The target was the CASTOR ACT domain-containing protein from Mycolicibacterium smegmatis.

Target sequence: MACVQRHLVLLSGVFRIDHVSDETAVGGDDWVAQVRAPEGLTVIRKADSDERWVGLYGDDAHDLDVTGMLAALLGPLADADISVFVDSTFHSDLVLVPEAQKATAVSVLEAAGHTVREADQSGDRANARIDGI

Starting nanobody sequence: QVQLQESGGGLVQAGGSLRLSCAASAADFEKFIVGWYRQAPGKERAAAAAAFKKGKTYAADSVKGRFTISRDNAKNTVYLQMNSLKPEDTAVYYCAAIDPRDGGKKYWGQGTQVTVSS

Co-folded model of the target and the binder:
Amino acid sequence: MACVQRHLVLLSGVFRIDHVSDETAVGGDDWVAQVRAPEGLTVIRKADSDERWVGLYGDDAHDLDVTGMLAALLGPLADADISVFVDSTFHSDLVLVPEAQKATAVSVLEAAGHTVREADQSGDRANARIDGI
Amino acid sequence: QVQLQESGGGLVQAGGSLRLSCAASAADFEKFIVGWYRQAPGKERAAAAAAFKKGKTYAADSVKGRFTISRDNAKNTVYLQMNSLKPEDTAVYYCAAIDPRDGGKKYWGQGTQVTVSS
Repeated sequence: MACVQRHLVLLSGVFRIDHVSDETAVGGDDWVAQVRAPEGLTVIRKADSDERWVGLYGDDAHDLDVTGMLAALLGPLADADISVFVDSTFHSDLVLVPEAQKATAVSVLEAAGHTVREADQSGDRANARIDGI
Repeated sequence: QVQLQESGGGLVQAGGSLRLSCAASAADFEKFIVGWYRQAPGKERAAAAAAFKKGKTYAADSVKGRFTISRDNAKNTVYLQMNSLKPEDTAVYYCAAIDPRDGGKKYWGQGTQVTVSS
């Protein structure tokens, strides 16, 4: 499990996670991800209010069938009692942790052998775009 | 407040072994993530191995199979057994402790030099 080293980008800004029971009530184009679930729509978007999350995105693309890539991140975080919300993408993984646990999460991931760098701070990046370099 | 003191560094020939020790002055030592970082000349300090609570350990790919981390919570001590040493293992080795309950605050030892001659 600990054999896979990941290279992570700490995304700029903060996120929120919403539940929408009627998806016709979703406004705007500022969402980052949506998942249609039996209970309704789960929406990740840039935060402007309470319950804020920070995002870590894998800077190293991987194929869909590669094993252990996400587990290599979640294991250390779980061992340190850090809350996570995960939304994997076609090429990598988006891992959200509470803003209050950001410093701990970064330290824990680095101790487990991963690298974490800050994302580009450009002001023209799209709200729904996840910027990794 | 945590203080860390490394010992066991020195000069060794390639293929040899060393055992590093780190004594910690910490209440609740068993709740800390403890580990070893190293900084080779001209490089950034990087994690070599870490011991999490409940027996979980992590090691960098470059040392996997050669370095073994262990901890003795009764003695507030963490060890690094380094075998099959290579010249590229030459670095200052730092003991570190991370308190996940306190914003991930890191505590560092003073470092101990390991030099591996060819």

Every structure and every verdict on binding below was computed, not measured.

The first mutant, A50L in the nanobody's CDR2, was predicted to be strongly deleterious. The binder's alanine had rested against target A111, and with leucine no reliable binding mode emerged. A larger, purely nonpolar side chain may have fitted poorly so close to the target helix.

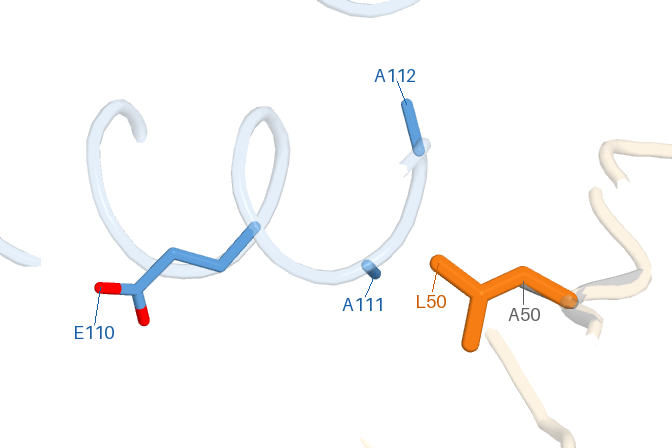
Binder A50L, overlaid on the earlier pose, with the old side chain gray, the new one orange and target E110, A111 and A112 blue. Throughout, dashed lines are the polar contacts of just the one model drawn; the text follows the consensus of the predictions, so the two can differ.

The calculation strongly disfavored A50M/Y58F. Binder Y58 had touched target P76 and A112 and hydrogen-bonded to target D79. The mutant, which could not be placed with confidence, lacked the tyrosine hydroxyl and again had a large nonpolar residue at position 50. Either substitution could have been responsible.

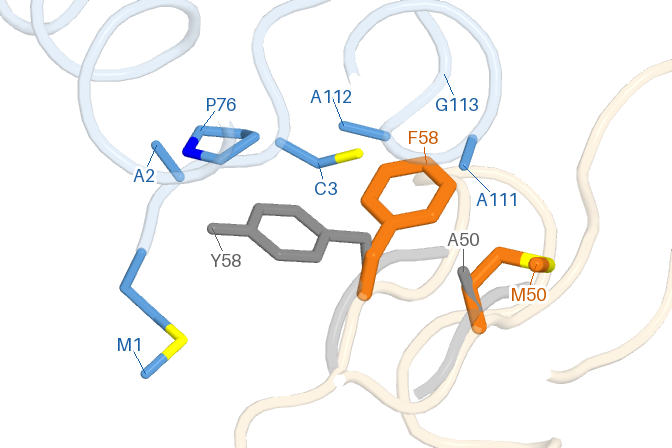
Binder A50M/Y58F, with target residues including P76, A111 and A112.

P100L/G103D, in CDR3, was predicted to be beneficial. Binder P100 had only grazed target A80 and T104, whereas leucine packed against A80. Binder position 103 stayed in marginal contact with target A103 and T104, and now also brushed target A100. Better hydrophobic packing was a plausible cause, although neither substitution was tested alone. This mutant became the parent sequence.

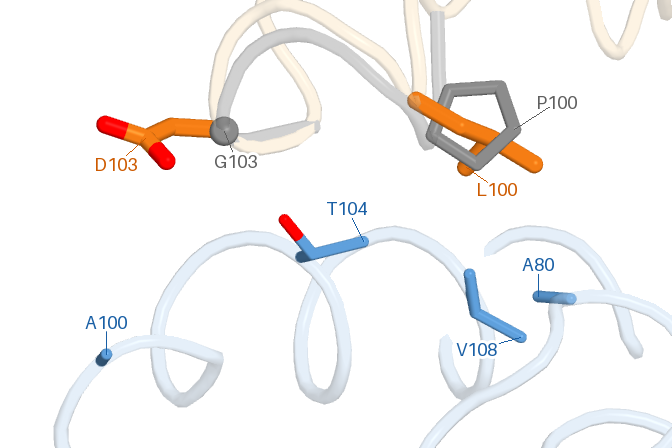
Binder P100L/G103D beside target A80, A100, T104 and V108.

I33W/F52L was heavily disfavored by the calculation. Binder F52 had lain against target P76, D79 and V108, while I33 in CDR1 just reached target V108 and A111. The mutant gave no dependable complex. Tryptophan may have crowded the helix, or leucine may have covered too little of the surface beneath the former ring.

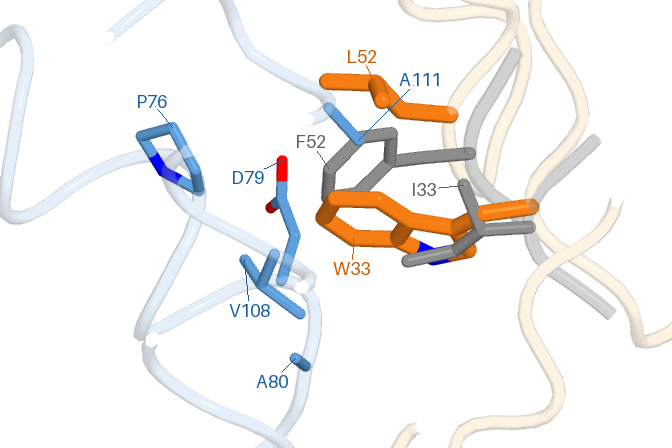
Binder I33W/F52L among target P76, D79, A80, V108 and A111.

For F52S/G104H, the prediction was strongly deleterious. Serine removed the same aromatic ring, and histidine replaced a binder glycine whose backbone hydrogen-bonded to target T104 and S107. Glycine allows a close backbone approach that a side chain might obstruct, but without a trustworthy pose the cause remained open.

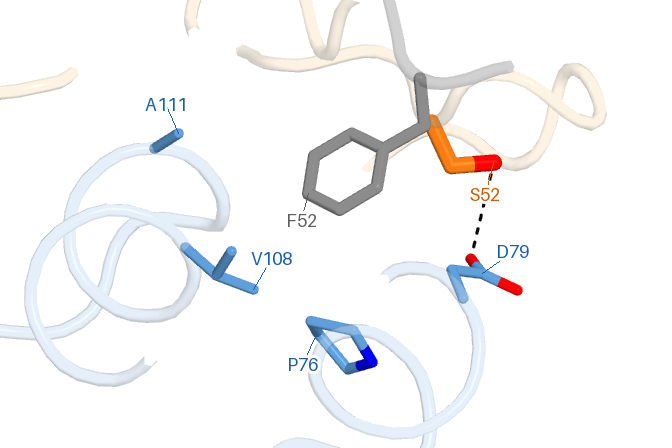
Binder F52S with target P76, D79, V108 and A111.

The next mutant, K56R/Y58F, was strongly disfavored. At binder position 56, arginine added target G75 and P76 to lysine's contact with D79. Binder F58 kept target A112 and gained G113, but lost P76 and the hydrogen bond to D79. Elsewhere, binder I33 and K54 gained contacts, binder A47 left target A111, and binder F52 exchanged target V108 for A112. The missing hydroxyl or this rearrangement may have outweighed the gains.

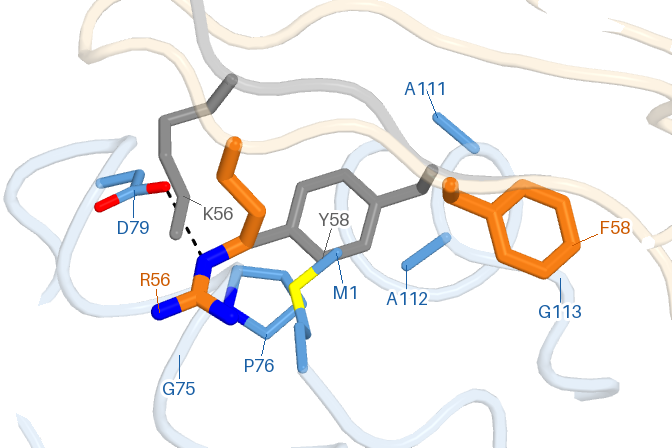
Binder K56R/Y58F, with target residues including G75, P76, D79, A112 and G113.

I98W, in CDR3, was predicted to be highly deleterious. The binder's isoleucine had packed against target S107, and the mutant had no convincing placement. The rigid indole was probably too bulky for the space beside the helix.

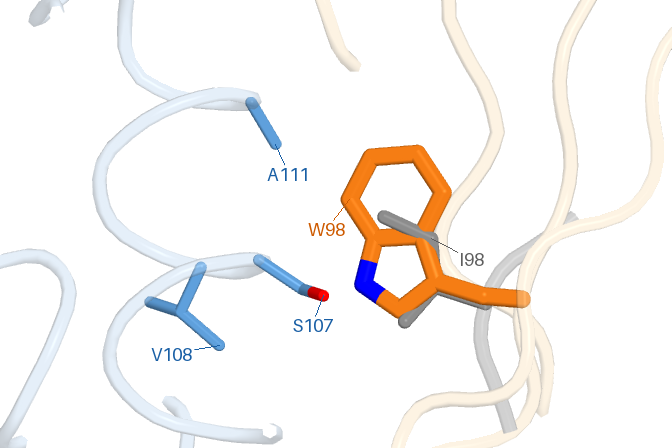
Binder I98W next to target S107, V108 and A111.

The calculation disfavored L100A/G104R by a wide margin. Alanine shortened the binder side chain that met target A80, while arginine replaced the glycine that hydrogen-bonded to target T104 and S107. No reliable structure was available to distinguish lost packing from a disturbed backbone.

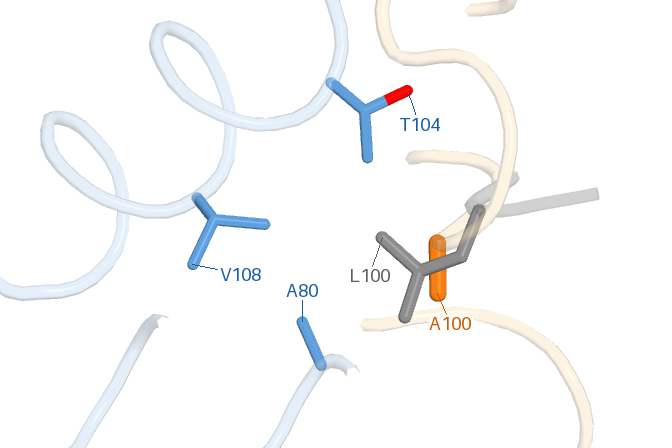
Binder L100A, overlaid on the earlier pose, with target A80, T104 and V108.

Y58Q/G104R was predicted to be strongly deleterious. Glutamine could still form hydrogen bonds but lacked the ring that had covered target P76 and A112, and the binding mode became uncertain. Every mutant replacing binder G104 had fared badly, suggesting a need for glycine, though each carried a second substitution.

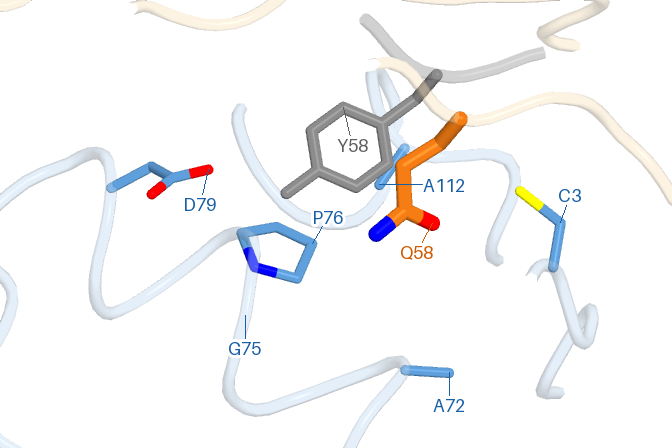
Binder Y58Q, with target residues including P76, D79 and A112.

L100I came out neutral in the calculation. The binder's isoleucine kept the contact with target A80 and added one with T104, so either branched hydrophobic isomer seemed to suit this site. The parent sequence kept leucine.

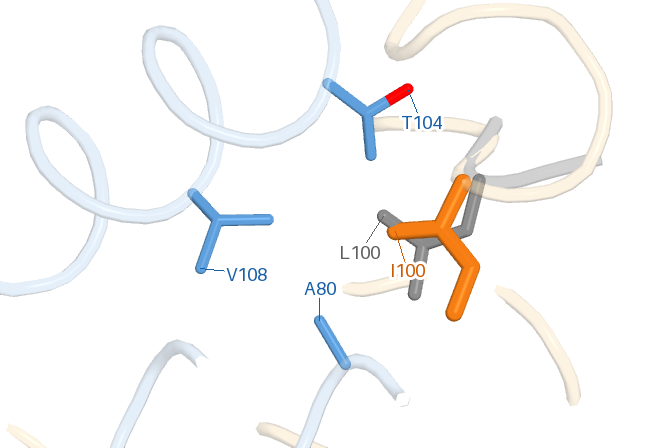
Binder L100I beside target A80, T104 and V108.

A50N/I98L was favored by the calculation. Binder N50 still touched target A111 and now hydrogen-bonded to its backbone, while binder L98 reached target V108 as well as S107. Binder F52 also gained target A111, and binder D61 formed a hydrogen bond to the backbone of target Q5. Asparagine is not much smaller than the leucine disfavored at position 50, so its polar amide may have made the difference, although the benefit could not be assigned to one substitution. Both entered the parent sequence.

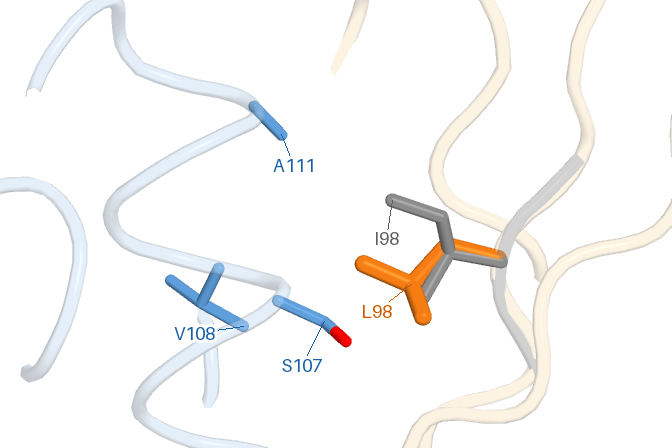
Binder I98L with target S107, V108 and A111.

N50A/L100P, which restored two starting residues, was predicted to be deleterious. Binder A50 touched target A111 without the hydrogen bond, and binder P100 only skimmed target A80 and T104. Hydrogen bonds from binder D61 to target Q5 and from binder G104 to target S107 also disappeared. At least one of N50 and L100 therefore appeared useful, and both were retained.

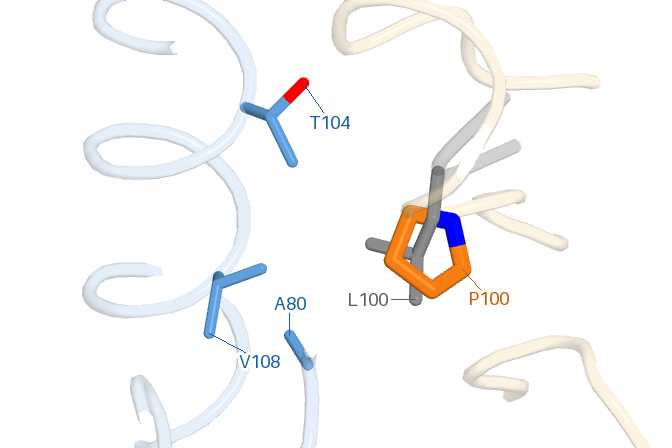
Binder L100P near target A80, T104 and V108.

The calculation disfavored A59I, in CDR2. Both the old and new side chains made only glancing contact with target C3, which did not explain the result. The effect may have been indirect, since binder K56 lost its contact with target D79 and binder D61 its hydrogen bond to target Q5.

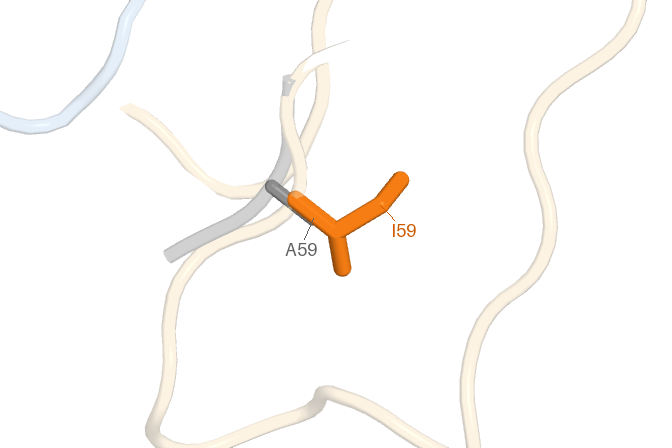
Binder A59I, with no target residue near enough to be drawn.

K56Y was predicted to be beneficial. The binder's lysine had touched only target D79, whereas tyrosine spread across M1, G75, P76 and D79 and made a backbone hydrogen bond to D79. A flat ring plausibly suited the surface around the target's glycine and proline. The pose also shifted: binder I33 gained target A111, binder F52 traded target V108 for A112, and the backbone of binder K53 bonded to target D79, while binder A47 and N50 stopped packing against target A111. This mutant became the parent sequence.

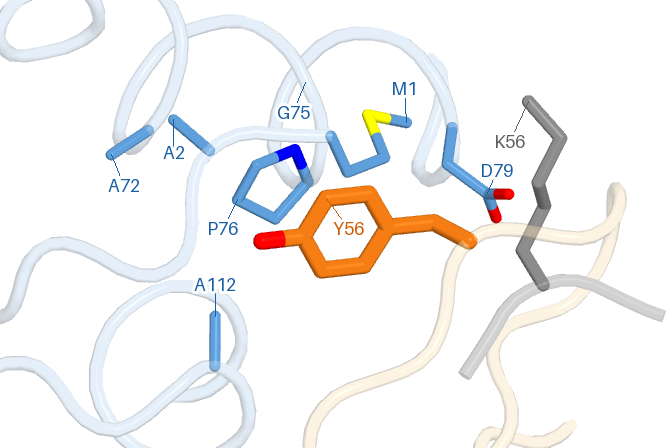
Binder K56Y, with target residues including M1, G75, P76 and D79.

The predicted effect of D103E was neutral. By now binder D103 lay against target A103, hydrogen-bonded to target T104 and made a backbone hydrogen bond to target S107. The longer glutamate lost only the bond to T104, suggesting that it was dispensable. The parent sequence kept aspartate.

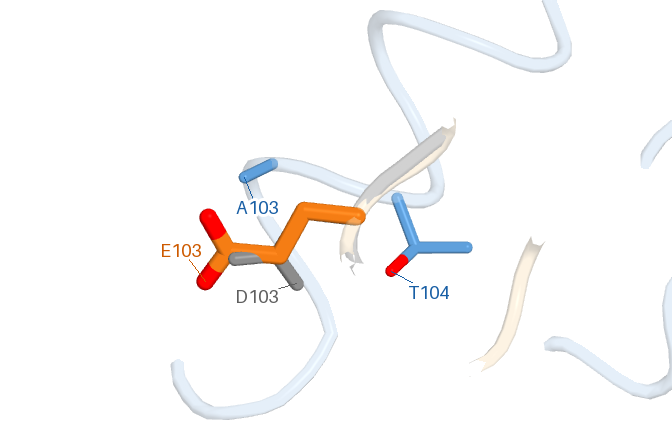
Binder D103E beside target A103 and T104.

The best design was thus A50N/K56Y/I98L/P100L/G103D, which the calculation strongly favored over the start and modelled with a confident interface.

Final sequence: QVQLQESGGGLVQAGGSLRLSCAASAADFEKFIVGWYRQAPGKERAAAANAFKKGYTYAADSVKGRFTISRDNAKNTVYLQMNSLKPEDTAVYYCAALDLRDDGKKYWGQGTQVTVSS

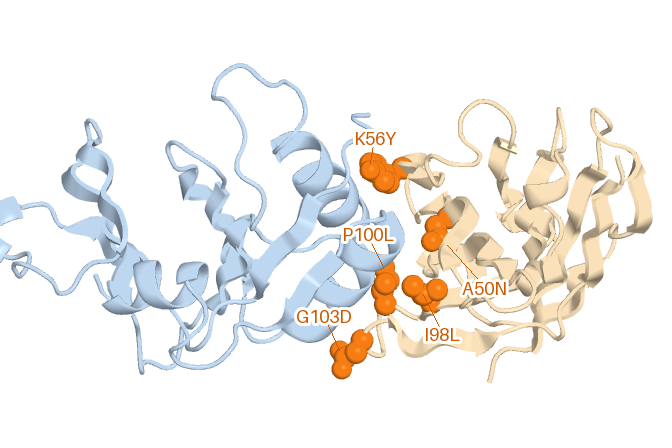
The final complex, with the target pale blue, the binder pale orange and side chains that differ from the start as orange spheres.

Overall, the predictions favored a binder that covered two helical stretches of the target, G75 to A80 and A103 to A112. In CDR2, they favored aromatic rings at binder positions 52, 56 and 58, lying over target P76, A112 and their neighbors, although only the ring at 56 was tested alone. The backbone of binder residues 53 to 56 hydrogen-bonded to target D79, the positively charged binder K53 and K54 paired with target D81, and a compact amide at binder position 50 engaged the backbone of target A111. In CDR1, I33 added aliphatic packing against target V108 and A111.

In CDR3, the predictions favored medium-sized aliphatic residues at 98 and 100 and accepted either acidic residue at 103. They argued against leucine at binder position 50, isoleucine at 59 and tryptophan at 98. More tentatively, because the evidence came from paired substitutions, they also disfavored methionine at 50, arginine at 56 and the tested replacements of binder I33, F52, Y58 and G104.